# Side chains at the interface of an antibody Fv and ribosomal protein bL12

The target was bL12, the stalk protein of the bacterial large ribosomal subunit, which helps recruit translation factors. The site lay in its C-terminal half, on a surface formed mainly by helices and a connecting loop.

Target sequence: MAKLSQDDLLAQFEEMTLIELSEFVKAFEEKFDVTAAAAVAVAGPAAGGAPAEAEAEQDEFDVILTGAGEKKIQVIKVVRELTSLGLKEAKDLVDGTPKPVLEKVAKEAAEKAAESLKAAGASVEVK

Starting Fv: VH: QITLKESGPTLVKPTQTLTLTCTFSGFSLADDIGQKSWIRQPPGKALEWLASIYFGDQKVYNPSLKSRLTVTKDTSKNQVVLTMTNMDPVDTATYYCARQKNGSAEYWGQGTLVTVSS VL: DIQMTQSPSSLSTSVGDRVTITCRASQDIDDNLAWYQQKPGKAPKLLIYDADSLQSGVASRFSGSGSGTDFTFTISSLQPEDVATYFCQQSVKNIWTFGQGTKLEIK

A model of the two together, with the target as the first chain:
């Protein structure tokens, strides 16, 4: 069986819908045990509606302080390590939960920050 | 064992831009929530804080120098970089990087003397 | 900005003596004060953080006290290796200000 040329394969992909292409990428990854780059952004943003598949894996996260627990002073100190907030601003953040502590950070950074806040006695959500 | 090491030029001409790099060993910047700071000390004078960069990449600068300073973090190289523009002979100092905890500099680099002279 | 004023600017005393150094903030800084030791040609070493908390690995003869605007650093019994310059530092609003330093010498 002859191999298809790169041009032939690309021509076939041009006829696929975005959904069909997304399914092909998943099948390709499974068949060859590899991971492709981030999902292709949908042209024509959701100006008129939600994208059919907002398929990009989330790569930026927010760390939300949802409660300070019984040890507010310790939580305030961790907030100050994580942020540029001064003492009064950090105290106000902790007193006014729920509040974001970090925004648009990488998953590993968000998880480490959440771990540190929880160790100080806080309730934390990563989203 | 945690170590911090400053690197960069030791002699800079007036008006040039200074770029200093702090390289961290013994831990990964990607995992450490402590703030990283640059502090300088003119010969025989008090310490002067320059800038800090936070785990979430927020930056704070000494207000008197803010327009001249930029701090960045490169976790893939385990480095923090300070850039200071428009150097002047009064900027001659030993420059330190430090790792913060509890509002304090827990670990310091050995420092690098930067001389600004024609 | 918050100014930190240390007193005295220099001090000469004997081995075994109690040493007291003061630091005054121009504004209330609560307990956001650290004390550092610096020997000639070396980077500063953190001794005390949060006004009165001893840093790990630091000898117990070193102590700090105070809150608000007036702070005290004490060496309970001066040792020969304690000859150095000592600095206070505040960190309110994440802007750091250092005192001018106190040179400590042995008679």

Structures and outcomes were computed rather than measured, with each change in binding read from a structure prediction model's score for the interface. Numbering runs sequentially along each chain, and binder residues are labelled heavy or light.

In the starting model, the heavy chain covered target Glu81 to Ser84 and reached across to Ala109 and Lys112, while the light chain met target Lys77, Arg80 and the stretch from Ser84 to Leu87. Each step made one replacement in the incumbent, the best design up to that point, and was judged against it.

## 1. Heavy Phe55Trp

Heavy Phe55Trp, in CDR-H2, was far inferior by the score, and the starting design remained the incumbent. The phenylalanine had rested against target Leu82, Ala109 and Lys112, whereas the tryptophan variant could not be placed on the target with confidence. An indole may have been too bulky for this patch, although there was no reliable pose in which to check that.

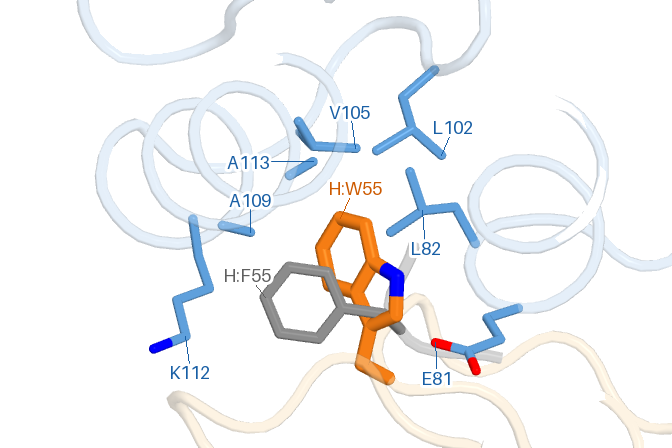
Heavy Phe55Trp, with the old side chain in gray, the new one in orange and target residues, including Leu82, Ala109 and Lys112, in blue. Only one of the repeated predictions is pictured each time, with dashes for its possible hydrogen bonds; the text follows the consensus of the predictions, so the two can differ.

## 2. Light Val92Trp

In CDR-L3, light Val92Trp was predicted to destabilize the complex and was dropped. The valine had only grazed target Arg80, and with tryptophan the model found no dependable binding arrangement. Little direct contact was there to lose, so the cost may have come from fitting a large ring into the loop.

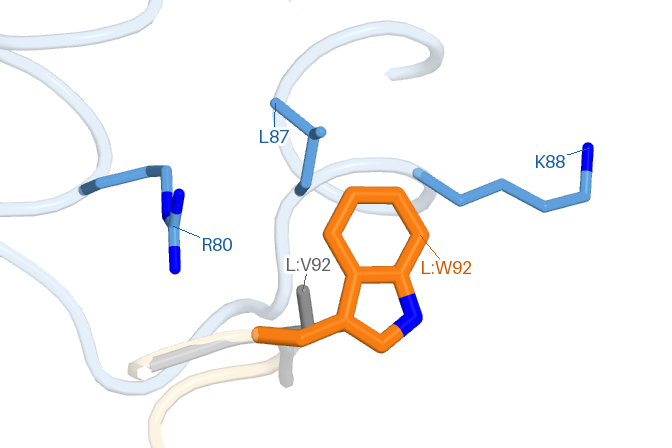
Light Val92Trp near target Arg80, Leu87 and Lys88, with the variant laid onto the earlier design's pose.

## 3. Heavy Asn102Phe

Heavy Asn102Phe, in CDR-H3, was superior by the score and became the incumbent. The asparagine had hydrogen-bonded to target Glu81 through its backbone. The phenylalanine instead lay against target Lys77, Arg80 and Glu81, whose charged tips sit on aliphatic stems that can offer a ring a nonpolar surface.

The pose also shifted. Heavy Arg99 gained a salt bridge with target Glu81, and heavy Gln35 and Gln100 gained hydrogen bonds to target Ser84. In exchange, heavy Tyr54 came off that serine, light Asn32 lost its hydrogen bond to target Arg80, and light Asp50 lost its salt bridge with target Lys77. The gain probably reflected both the ring's packing and this wider rearrangement.

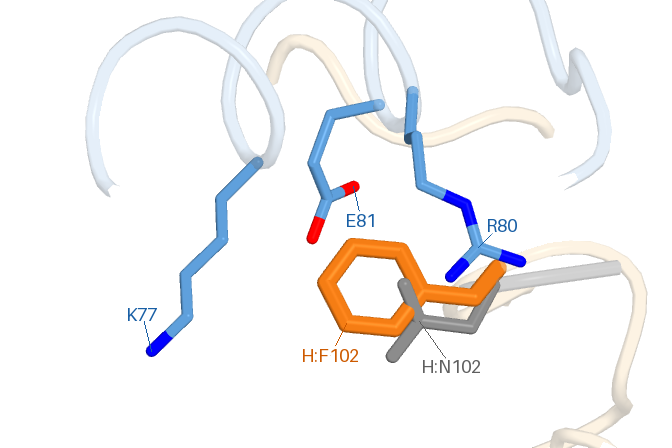
Heavy Asn102Phe beside target Lys77, Arg80 and Glu81, with the old binder laid onto the new pose.

## 4. Heavy Phe55Arg

The model predicted that heavy Phe55Arg would greatly destabilize the complex, so the incumbent stood. The CDR-H2 phenylalanine had been packing on target Ala109 and Lys112, and the arginine variant gave no trustworthy pose. A plausible reading was that arginine gave up the ring's packing while bringing a positive charge close to the target lysine.

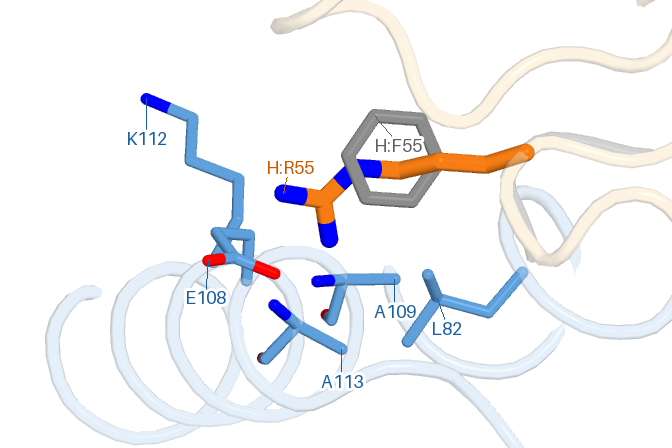
Heavy Phe55Arg near target Leu82, Glu108, Ala109 and Lys112, with the variant superimposed on the earlier pose.

## 5. Light Asn94Gly

Light Asn94Gly, in CDR-L3, was predicted to stabilize the complex and was carried forward with heavy Phe102. The asparagine had by then only brushed target Thr83 and Ser84, and the glycine kept a faint contact with Ser84.

The larger changes were in the heavy chain. Heavy Tyr54 returned to target Ser84, and heavy Gln35 gained a hydrogen bond to the backbone of target Thr83. Against that, heavy Gln35 and Gln100 lost their bonds to target Ser84, heavy Phe102 came off target Glu81, and heavy Asp32 approached that glutamate's like charge. Removing the side chain may have let the Fv settle more comfortably around the target loop.

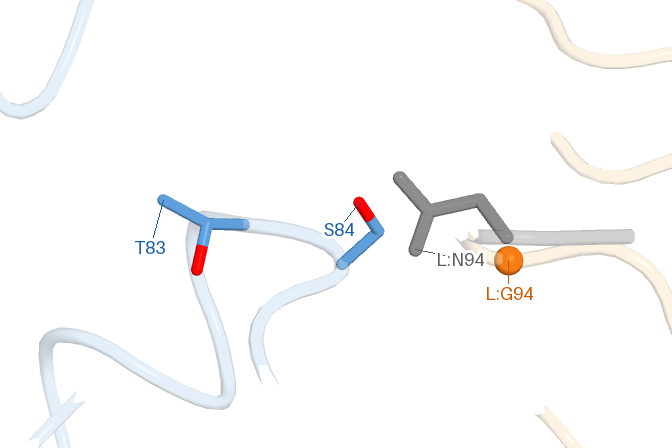
Light Asn94Gly next to target Thr83 and Ser84.

## 6. Heavy Gly56Ala

Heavy Gly56Ala left the score essentially unchanged and was not retained. This CDR-H2 glycine had sat just within reach of target Val105 and Ala109, and the alanine packed on Val105. Meanwhile heavy Ile33 lost its packing on target Val78, as did heavy Phe55 on target Leu82. The added methyl group apparently redistributed hydrophobic contact with no net benefit.

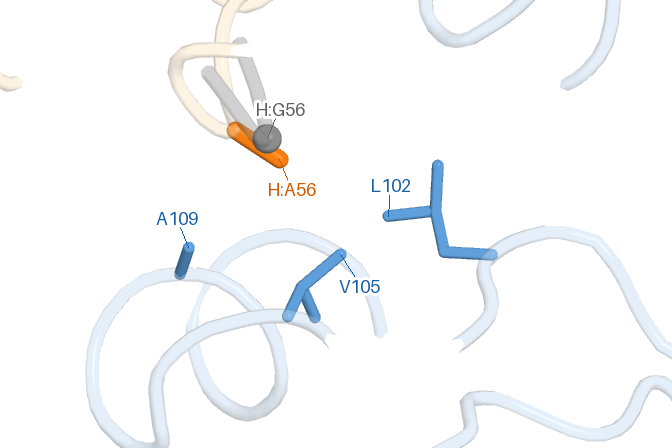
Heavy Gly56Ala with target Leu102, Val105 and Ala109.

## 7. Light Asn32Glu

By the score, light Asn32Glu in CDR-L1 was inferior, and the asparagine stayed. It had made only glancing contact with target Gly86 and Leu87. The glutamate packed on Gly86 but put its carboxylate near target Glu89. That repulsion likely outweighed the changes around target Glu81, where heavy Phe102 regained its packing and heavy Asp32 moved away.

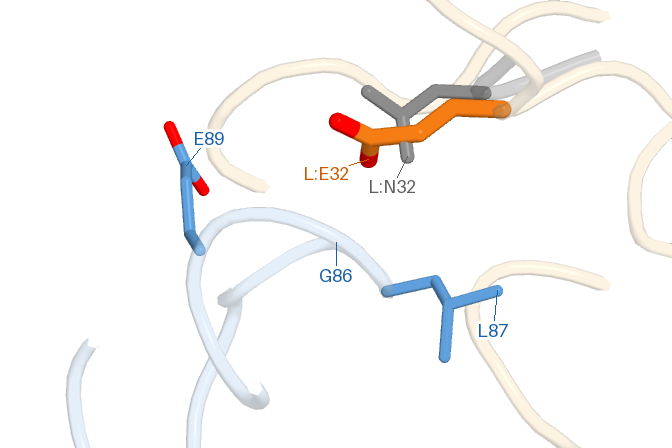
Light Asn32Glu alongside target Gly86, Leu87 and Glu89.

## 8. Light Gly94Tyr

Light Gly94Tyr was predicted to destabilize the complex severely, so glycine was kept at this CDR-L3 position. The tyrosine packed on target Ser84, which the glycine had scarcely reached, so the contacts alone did not explain the loss. With glycine ahead of asparagine and far ahead of tyrosine, the position seemed to need either minimal bulk or glycine's backbone freedom.

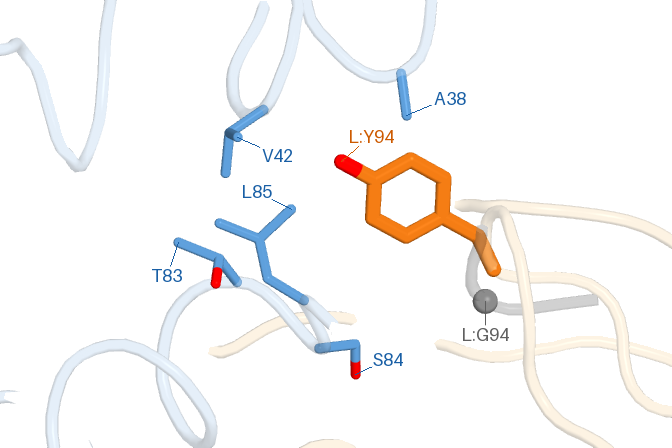
Light Gly94Tyr with target Ala38, Val42 and Thr83 to Leu85, the old binder being overlaid on the new pose.

## 9. Light Asp30Trp

With light Asp30Trp, in CDR-L1, the design was far inferior by the score and was set aside. In the incumbent, the aspartate formed a salt bridge with target Lys88, while the tryptophan found no consistent partner. Heavy Phe102 packed on target Glu81 and heavy Asp32 withdrew from it, but this did not compensate. Trading a charge pair for an unengaged hydrophobic ring was the likely cost.

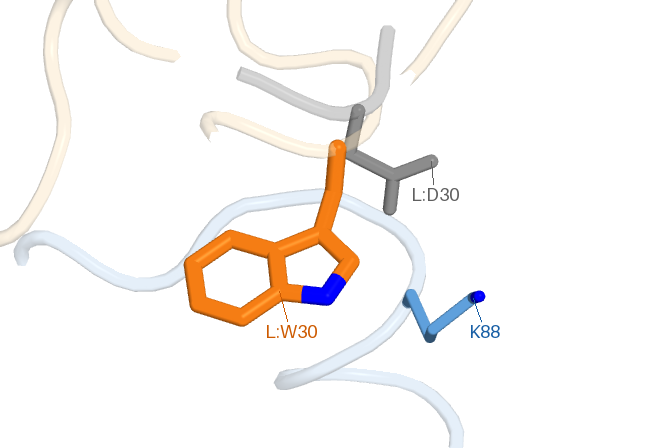
Light Asp30Trp and target Lys88.

## 10. Heavy Gln35Asp

Heavy Gln35Asp, in CDR-H1, was predicted to destabilize the complex strongly and was discarded. The glutamine had hydrogen-bonded to the backbone of target Glu81 and Thr83, which the shorter aspartate hardly touched. Heavy Tyr54 lost its packing on target Thr83 and heavy Arg99 its salt bridge with target Glu81, although heavy Asp32 also moved clear of that glutamate. A carboxylate was probably ill suited to a place beside backbone carbonyls and an acidic side chain.

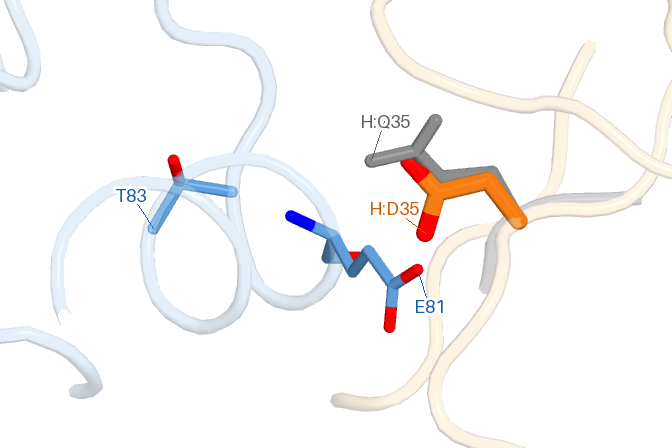
Heavy Gln35Asp beside target Glu81 and Thr83, with the old binder superimposed on the new pose.

## 11. Heavy Phe55Gly

The replacement heavy Phe55Gly was inferior by the score, leaving the incumbent in place. The ring's packing on target Leu82, Ala109 and Lys112 vanished, the glycine made no lasting contact, and heavy Asp31 came away from target Lys112. The penalty was milder than with tryptophan or arginine, suggesting that this patch tolerated a vacancy better than an ill-fitting occupant.

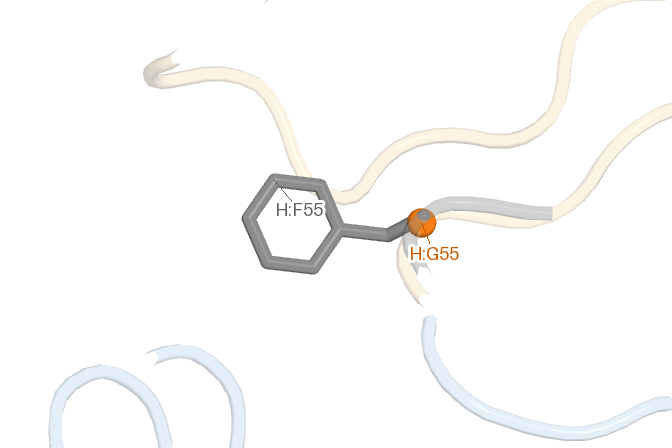
Heavy Phe55Gly, with the old binder laid onto the new pose and no target residue close enough to be drawn.

## 12. Heavy Gln35Gly

Heavy Gln35Gly was predicted to stabilize the complex, and this variant took over as the incumbent. The hydrogen bonds to the backbone of target Glu81 and Thr83 were gone, leaving only a marginal contact with Glu81. Heavy Ile33 also lost its packing on target Val78. However, heavy Phe102 regained its packing on target Glu81, and heavy Asp32 no longer sat near that like charge.

The glutamine's bonds were perhaps worth less than the room or flexibility that glycine supplied. Since aspartate had forfeited the same bonds, its poor showing more likely came from its charge and the disturbance of its neighbours.

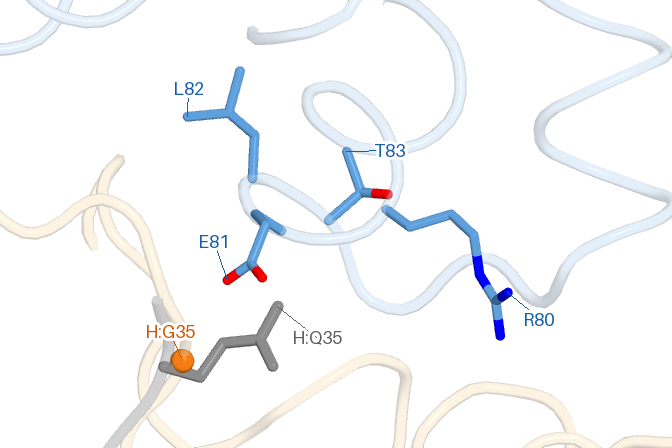
Heavy Gln35Gly facing target Arg80, Glu81, Leu82 and Thr83.

## 13. Heavy Ile33Pro

In CDR-H1, heavy Ile33Pro proved inferior by the score and was not kept. The isoleucine had packed on target Glu81, Leu82 and Ser116, and the proline held Glu81 and Leu82 but lost Ser116. Its shorter reach, its constraint on the loop backbone, or both could have been responsible.

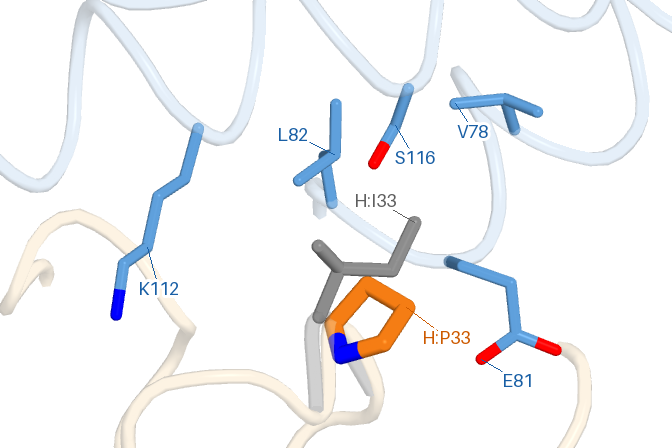
Heavy Ile33Pro among target Val78, Glu81, Leu82, Lys112 and Ser116.

## 14. Heavy Asp31Glu

Heavy Asp31Glu, also in CDR-H1, scored about level with the incumbent, which was retained. The aspartate had only skimmed target Lys112, whereas the longer glutamate packed against it and formed a salt bridge. Such a pair can cost about as much in desolvation and side-chain freedom as it returns, which may explain the flat result.

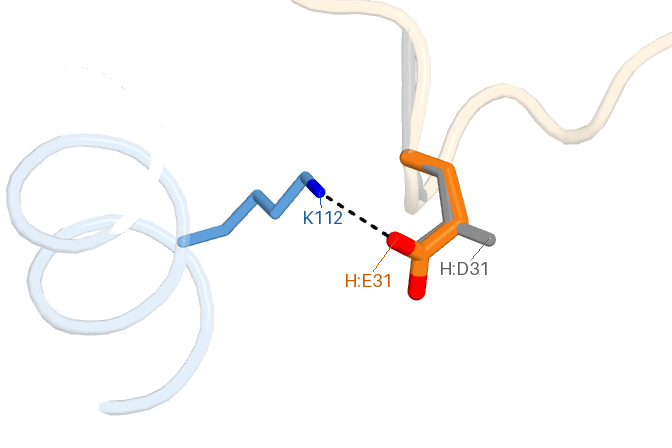
Heavy Asp31Glu next to target Lys112.

## The final design and what the target favored

The best design overall came from step 12 and combined heavy Asn102Phe, light Asn94Gly and heavy Gln35Gly. It was far superior to the start by the score, and its interface was predicted with confidence.

Final Fv: VH: QITLKESGPTLVKPTQTLTLTCTFSGFSLADDIGGKSWIRQPPGKALEWLASIYFGDQKVYNPSLKSRLTVTKDTSKNQVVLTMTNMDPVDTATYYCARQKFGSAEYWGQGTLVTVSS VL: DIQMTQSPSSLSTSVGDRVTITCRASQDIDDNLAWYQQKPGKAPKLLIYDADSLQSGVASRFSGSGSGTDFTFTISSLQPEDVATYFCQQSVKGIWTFGQGTKLEIK

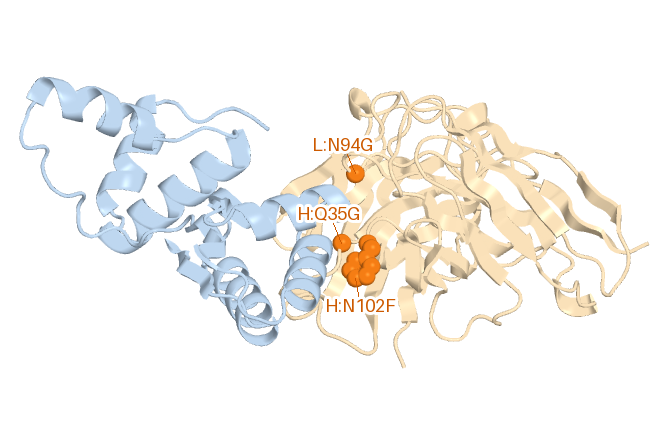
The whole final complex, with the target in pale blue, the binder in pale orange and the side chains that differ from the start as orange spheres.

The predictions favored hydrophobic and aromatic packing from the heavy chain. Heavy Phe102 lay across target Lys77, Arg80 and Glu81, with a backbone hydrogen bond to Arg80. Heavy Ile33 covered target Glu81, Leu82 and Ser116, and heavy Tyr54 covered target Thr83 and Ser84. Heavy Phe55, on target Leu82, Ala109 and Lys112, outranked larger, charged and absent side chains alike.

Complementary charges accompanied this packing: heavy Arg99 with target Glu81, light Asp50 with target Arg80, and light Asp30 with target Lys88, although only the last pair was probed directly. At heavy 35 and light 94, facing target Glu81 to Ser84, the predictions preferred glycine to every alternative tried. Extra contact from heavy 31 or 56 brought no clear gain.

By these predictions, a binder should keep its fitted rings and charge pairs, and avoid acids at heavy 35 and light 32, proline at heavy 33, and bulky aromatics at light 30, 92 and 94.